Target, prefoldin subunit 1 from Chlamydomonadales: MDESEERALQEFSELQDKVIGQAEYSSRVQQQERLLGIQRQRCILTKQELQAMPDQTIMYKSIGRAYFCSPKPDVLKELDDKAAQMEGDAKSLREQREALDKKMKDTEAQLRELIGQSPALARRLGAVKIQ

Starting binder, a nanobody: QVQLQESGGGLVQAGGSLRLSCAVSGIDGSIKAAYWYRQAPGKQRELVAIIIADTLEIYADSAKGRFTISRDNTKNTVYLQMDNLKPEDTAVYYCNARLRRRNYWGQGTQVTVSS

Predicted complex (target, then binder):
């Protein structure tokens, strides 16, 4: 095996590992984004239900083993704050995932170029044993 | 114990189609990458297609435009859809799957394309 071929095989292996890792991380971030979106929507729907109630409606919060009165405006503000936090977190994760996707596309282009430049490499990729 | 089992090979007329399957069992995790190779009598084994992380597909020039590699994560199965088959595609087709840092081979399935 010539040294140039061995170096190309090593480079392909490293790029393949990089794509695999990037894809796994992107998938985990995407799942977290989806979860935050669901939780945010639940906050929005809960707020809509509570807004339809009279302003004097007595609301109770469970804190430990106790129930405490909480004014309707305070409960609505807490839901608004929670939804805004979830939206901010989801946006941060989306930006992170989009940056990673761009890096993945760059790595994919390098892999395609490497294979196109070396037909002998293509024969040996991913499955070569020295026996 | 990791095992790869190929299926879907056989005899087909030129211009026809076959779908090869490679079922991966005994794994604790997911397939990271998969490869299809083929070896015709008296020739060296050659790469046909690669799929990496479900997002990147790479084809040999001889397969480009006619063959499609894919996988089903829920079944841990890799496929090779072969269309517009030619007699020169006659070979034993082998599946190789990468799990973490190890690659595993199947036993091969014969594809014969008659004119």
């Amino acid at each position: 095996m010539d040294e140039s071929e061995e170096r190309a095989l090593q480079e392909f292996s490293e790029l393949q590992d990089k794509v695999i890792g990037q894809a796994e991380y992107s998938s985990r971030v995407q799942q977290q984004e989806r979860l935050l979106g669901i939780q945010r929507q639940r906050c929005i729907l809960t707020k809509q239900e509570l807004q339809a109630m009279p302003d004097q409606t007595i609301m109770y919060k469970s804190i430990g083993r106790a129930y405490f009165c909480s004014p309707k405006p305070d409960v609505l503000k807490e839901l608004d704050d929670k939804a805004a936090q979830m939206e901010g977190d989801a946006k941060s994760l989306r930006e992170q995932r989009e940056a990673l996707d761009k890096k993945m596309k760059d790595t994919e282009a390098q892999l395609r170029e490497l294979i196109g430049q070396s037909p002998a490499l293509a024969r040996r990729l991913g499955a070569v044993k020295i026996q | 114990q990791v095992q790869l089992q190929e299926s879907g090979g056989g005899l087909v007329q030129a211009g026809g189609s076959l779908r090869l399957s490679c079922a991966v069992s005994g794994i604790d995790g997911s397939i990271k990458a998969a490869y299809w190779y083929r070896q015709a009598p008296g020739k060296q084994r050659e790469l046909v297609a690669i799929i990496i992380a479900d997002t990147l597909e790479i084809y040999a020039d001889s397969a480009k435009g006619r063959f499609t590699i894919s996988r089903d994560n829920t079944k841990n199965t890799v496929y090779l859809q072969m269309d517009n088959l030619k007699p020169e595609d006659t070979a034993v087709y082998y599946c190789n799957a990468r799990l973490r840092r190890r690659n595993y081979w199947g036993q091969g399935t014969q594809v014969t394309v008659s004119s």

Residues are numbered sequentially along each chain, without an antibody numbering scheme. The site spans the target's helical stretches F12 to E24 and D101 to R124, and the loop from L125 onward. The binder meets it with all three CDR loops and part of its framework. Every structure and binding effect here is a computed estimate, and none has been measured.

## Round 1

Suppose we introduce Y35D/I50L. What happens to binding?

Predicted binding decreases. In CDR1, Y35 hydrogen-bonds to target Q16 and rests against G126, whereas the short aspartate hardly reaches Q16. Binder Y37 also loses its hydrogen bond to the target's L125 backbone. New packing, of L50 against target F12 and I58 against target L111, apparently cannot compensate.

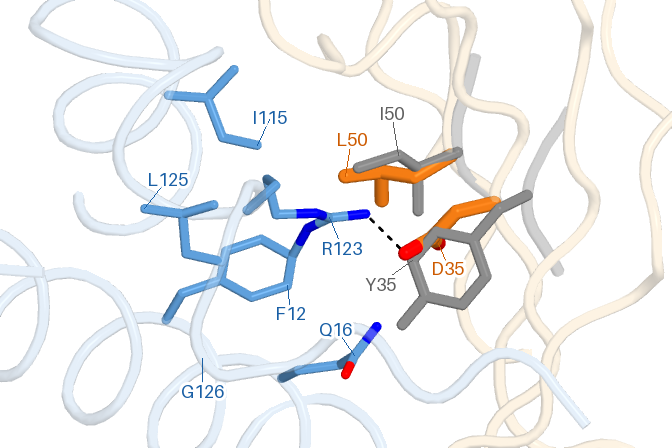
Y35D/I50L near target F12, Q16 and G126, with old side chains gray, new ones orange and target residues blue. These views use one predicted model apiece and draw its polar contacts as dashes; the description keeps to bonds found in a majority of the models.

## Round 2

Y35F/N96G would impair recognition of the target. True?

True, predicted recognition is impaired, and the variant cannot be placed reliably. Phenylalanine lacks the hydroxyl that Y35 offers target Q16, while glycine removes a side chain grazing target G126 and A127 and may loosen CDR3. Either could matter.

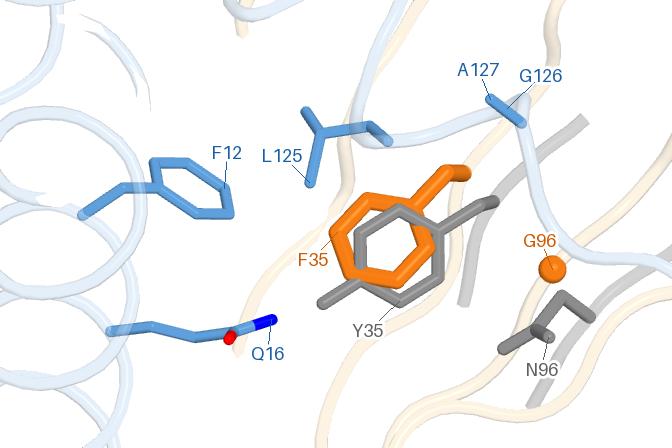
Y35F/N96G near target Q16, G126 and A127.

## Round 3

Would K32V/Y35H/L56W improve our hit?

No, a large predicted setback, with no dependable pose. Valine cannot keep K32's salt bridge to target E24, histidine is shorter than Y35, and tryptophan may crowd target E108 and L111, where L56 sits. The causes cannot be separated.

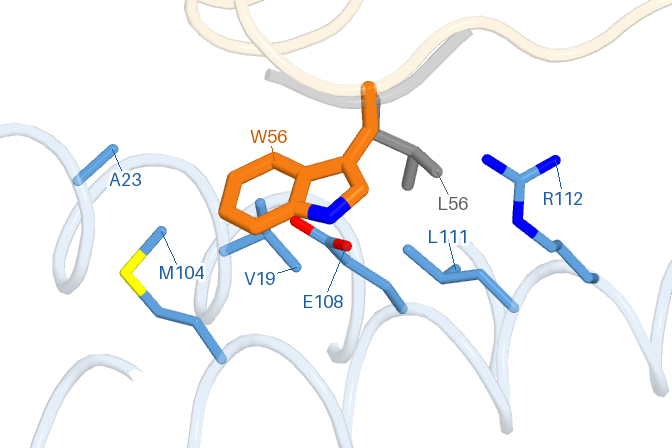
L56W laid onto the earlier design's pose, near target E108 and L111.

## Round 4

What does T55R do to binding?

Predicted binding increases. In CDR2, threonine only brushes target V19, M104 and E108. Arginine forms a salt bridge with target D101 and lies against M104, so its long stem and positive tip seem well matched to this acidic helix face. T55R is carried forward.

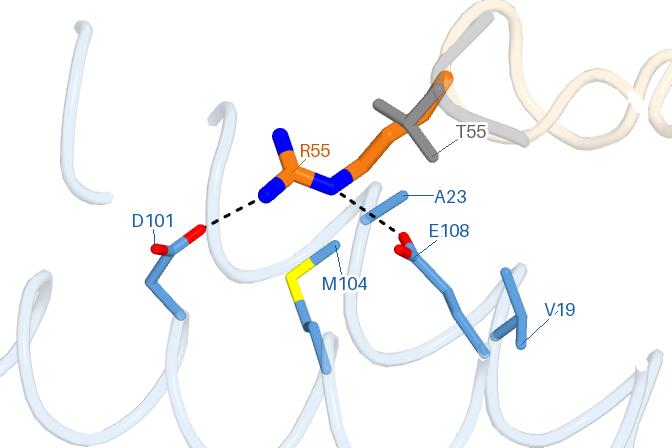
T55R near target D101, M104 and E108.

## Round 5

I52V/L56Y/N103I would weaken recognition. True?

True, it is predicted to weaken greatly, leaving the pose uncertain. I52 nestles against target Q16, V19 and I20, and the smaller valine may leave a gap. Tyrosine adds bulk and a hydroxyl beside target L111, and isoleucine replaces a polar contact with G126. No single culprit emerges.

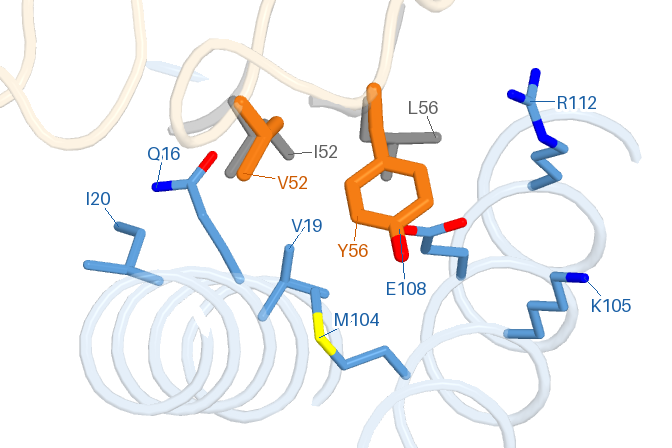
L56Y and I52V laid onto the earlier design's pose, near target V19, I20 and E108.

## Round 6

Would switching to R55W be an improvement?

No, a predicted setback. Tryptophan covers target M104 and E108 but gives up the D101 salt bridge, and neighboring L56 shifts from target L111 to V19. Although binder N103 gains a hydrogen bond to the target's G126 backbone, bulk seems a poor substitute for charge at 55.

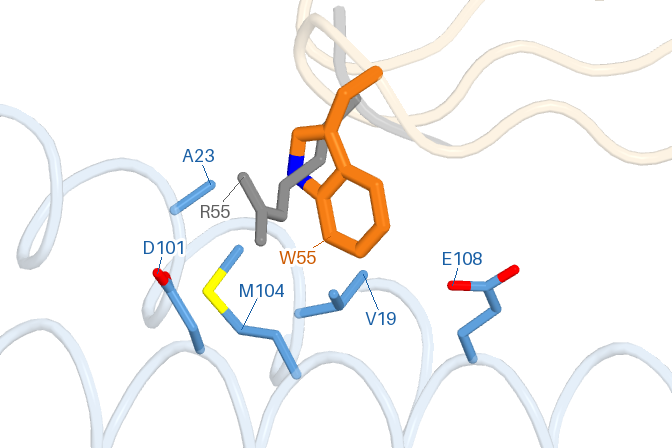
R55W near target D101, M104 and E108.

## Round 7

Suppose we make A33T/I58V/N103S. How does binding respond?

Predicted binding drops sharply, even though T33 hydrogen-bonds to target Q16 and S103 to the G126 backbone. Valine at 58 keeps target R112 but no longer reaches I115, and binder R98 loses its salt bridge to target D17. Lost hydrophobic packing may contribute, but the contacts do not fully explain so large a drop.

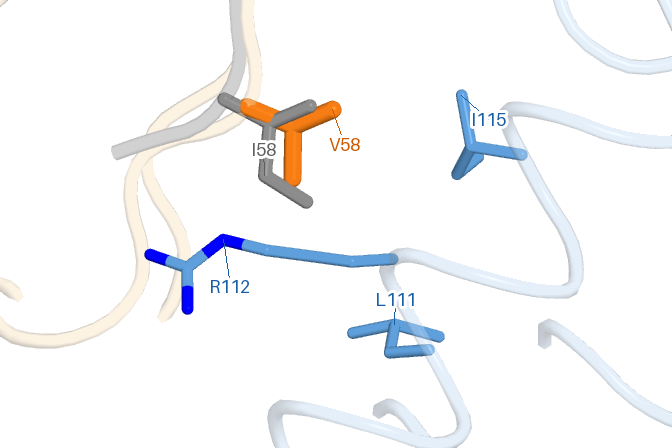
I58V near target L111, R112 and I115.

## Round 8

R55T/L56F/R101S would impair recognition. True?

True, according to the prediction. Returning to threonine removes the salt bridge to target D101 and most contact with M104, the likeliest cause given round 4. F56 keeps leucine's contacts with target E108 and L111 and adds R112. Binder position 101 makes no lasting contact either way.

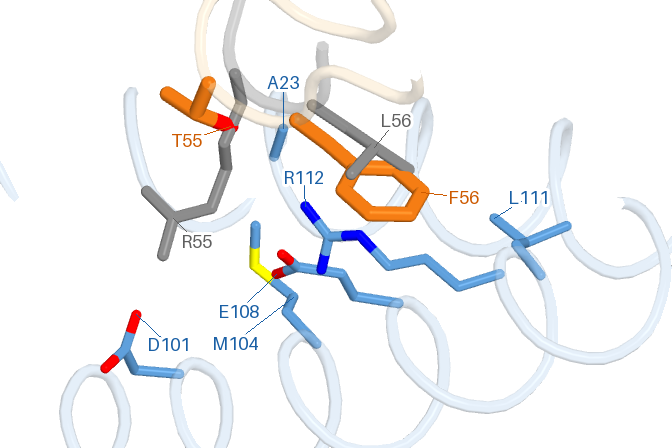
L56F and R55T near target D101, M104 and L111.

## Round 9

Would Y35W/I52N improve on the best design so far?

No, a large predicted setback, without a trustworthy pose. Tryptophan may not fit Y35's place among target Q16, L125 and G126, and asparagine brings a polar group to the hydrophobic V19 and I20.

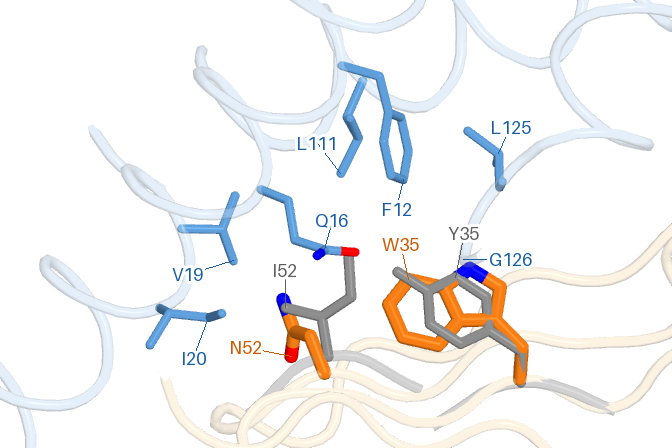
Y35W/I52N laid onto the earlier design's pose, near target Q16, V19, I20 and L125.

## Round 10

What happens to binding with Y35N/R55W/E57D?

Predicted binding falls steeply, and no reliable pose is found. R55W is already unfavorable alone, and asparagine probably cannot span Y35's distance to target Q16. E57 hydrogen-bonds to target R112 through the backbone, so the effect of shortening its side chain is unclear.

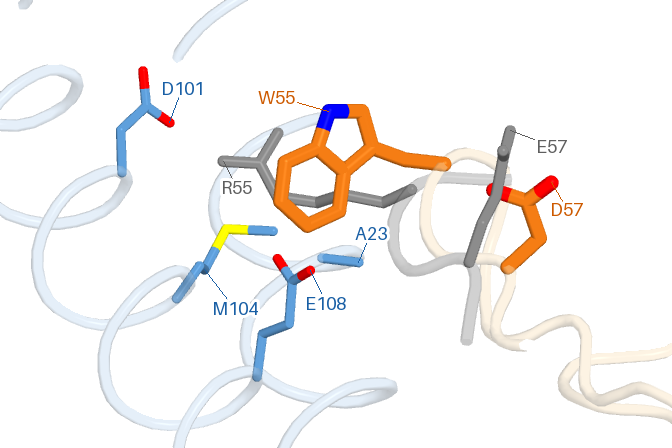
R55W and E57D near target D101, M104 and E108.

## Round 11

R98L/N103H would impair recognition. True?

Not true; predicted recognition improves. In CDR3, leucine gives up R98's salt bridge to target D17 and only skims Q16 and I20. Histidine rests on target G126 as asparagine does, while binder Y35 loses that contact. These contacts do not explain the gain, though the salt bridge appears dispensable. Both replacements are carried forward.

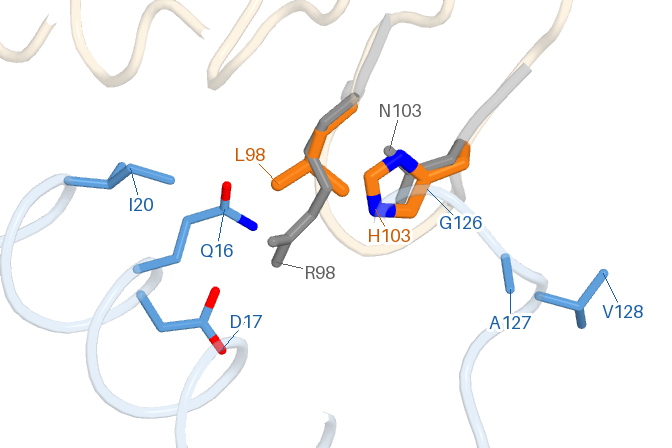
R98L/N103H near target D17, I20 and G126.

## Round 12

Would the L56W/H103Y variant be a better hit?

No, it is a large predicted setback with an uncertain pose. Both side chains grow, one against target E108, L111 and R112, the other against G126. As in round 3, tryptophan may be too big for 56, but it is not tested alone.

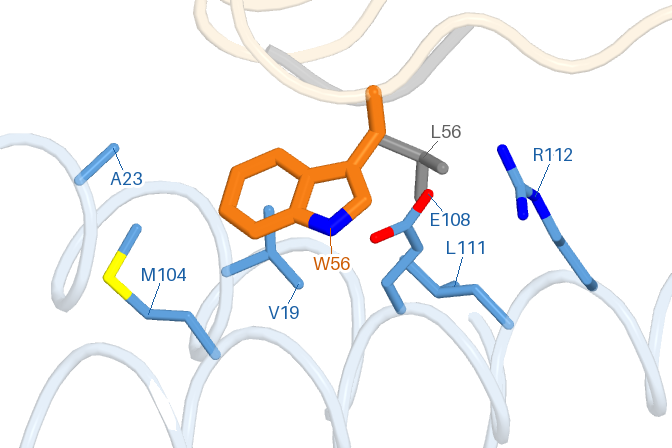
L56W near target E108, L111 and R112.

## Round 13

Suppose we introduce just L56F. What happens to binding?

Predicted binding stays about the same. The ring keeps target E108 but trades L111 and R112 for V19 and M104, while binder I52 loses V19. Packing seems merely redistributed, and leucine stays.

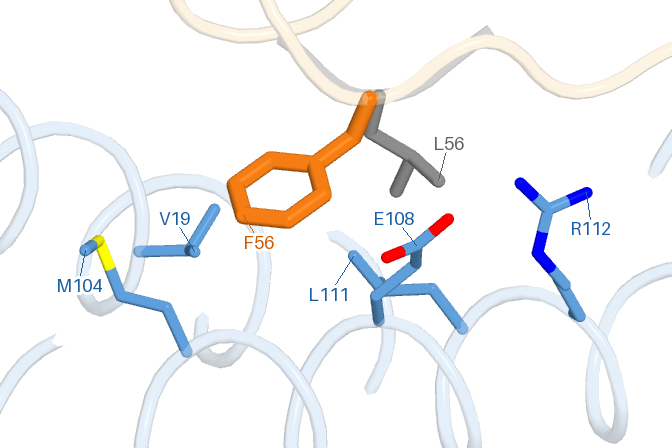
L56F near target V19, M104, E108 and L111.

## Round 14

E57R/H103G would weaken recognition. True?

Not true; predicted recognition holds roughly steady. The backbone hydrogen bond from 57 to target R112 survives the charge reversal. Glycine scarcely contacts target G126, but binder Y35 regains it. Neither side chain seems essential, and the best design so far stands.

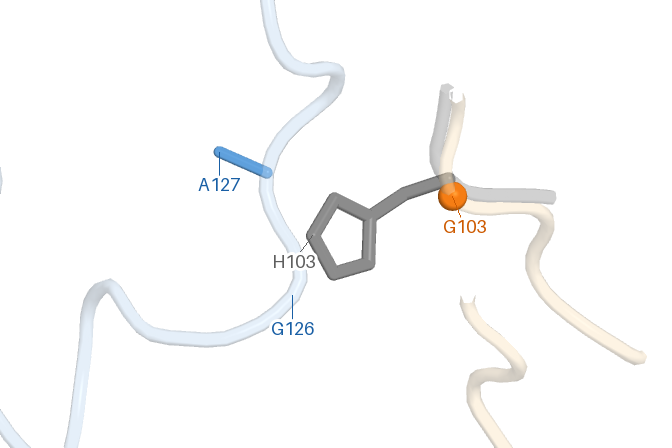
H103G near target G126 and A127.

## Round 15

Would D28T/L56F/I58Y improve our hit?

Yes, a predicted improvement. F56 keeps target E108, L111 and R112 and adds I115, which Y58 also covers while giving up R112. Binder Y37 and I50 now press against target L125, and Y35 against G126. Position 28 has no stable contact before or after. Since L56F alone is neutral, the rings may work together, though no replacement can be credited individually. All three are carried forward.

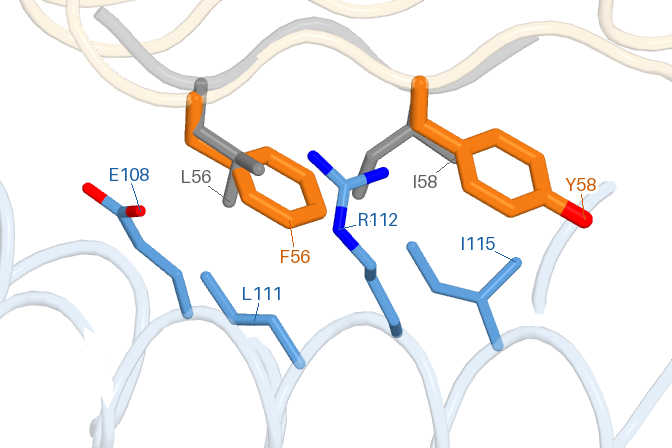
L56F and I58Y near target L111, R112 and I115.

## Round 16

What does I52K/Y58N do to binding?

Predicted binding decreases greatly, with no convincing pose. Lysine brings charge to target V19 and I20, and asparagine removes the ring covering I115. Both plausibly spoil hydrophobic packing.

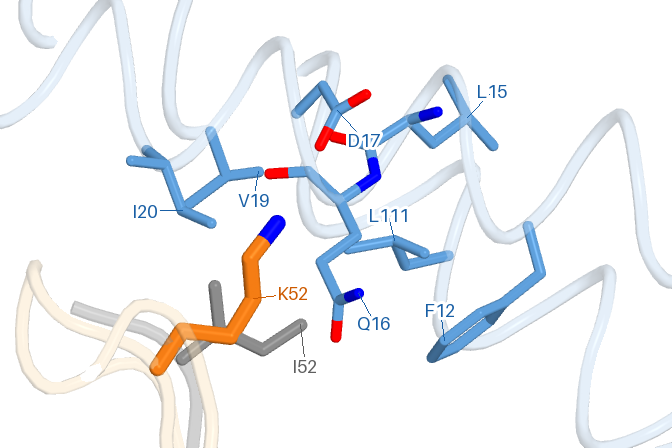
I52K laid onto the earlier design's pose, near target Q16, V19 and I20.

## What this target wants

The overall best design, from round 15, carries D28T/T55R/L56F/I58Y/R98L/N103H. It is predicted to bind far better than the start, with moderate confidence in its interface.

Final sequence: QVQLQESGGGLVQAGGSLRLSCAVSGITGSIKAAYWYRQAPGKQRELVAIIIADRFEYYADSAKGRFTISRDNTKNTVYLQMDNLKPEDTAVYYCNALLRRRHYWGQGTQVTVSS

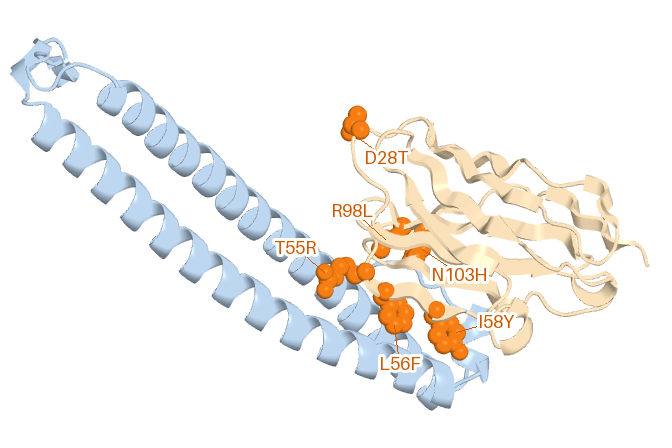
The final complex, with the target pale blue, the binder pale orange and side chains that differ from the start as orange spheres.

The predictions favor a CDR2 that combines charge with hydrophobic packing. The clearest case is arginine at 55, which in the final model pairs with target D101 and E108 and lies against M104. Isoleucine at 52 covers target V19 and I20, while phenylalanine at 56 and tyrosine at 58 together cover L111 and I115. Elsewhere, the favored design keeps Y35 bonded to target Q16, Y37 to the L125 backbone and K32 paired with E24. It pairs L98 with H103 in CDR3, though the side chains at 103 and 57 appear negotiable.

The predictions disfavor threonine or tryptophan at 55. They also go against variants that replace Y35 or I52, shrink 58, or put tryptophan or tyrosine at 56, although those replacements appear only in combinations, so their individual costs remain uncertain.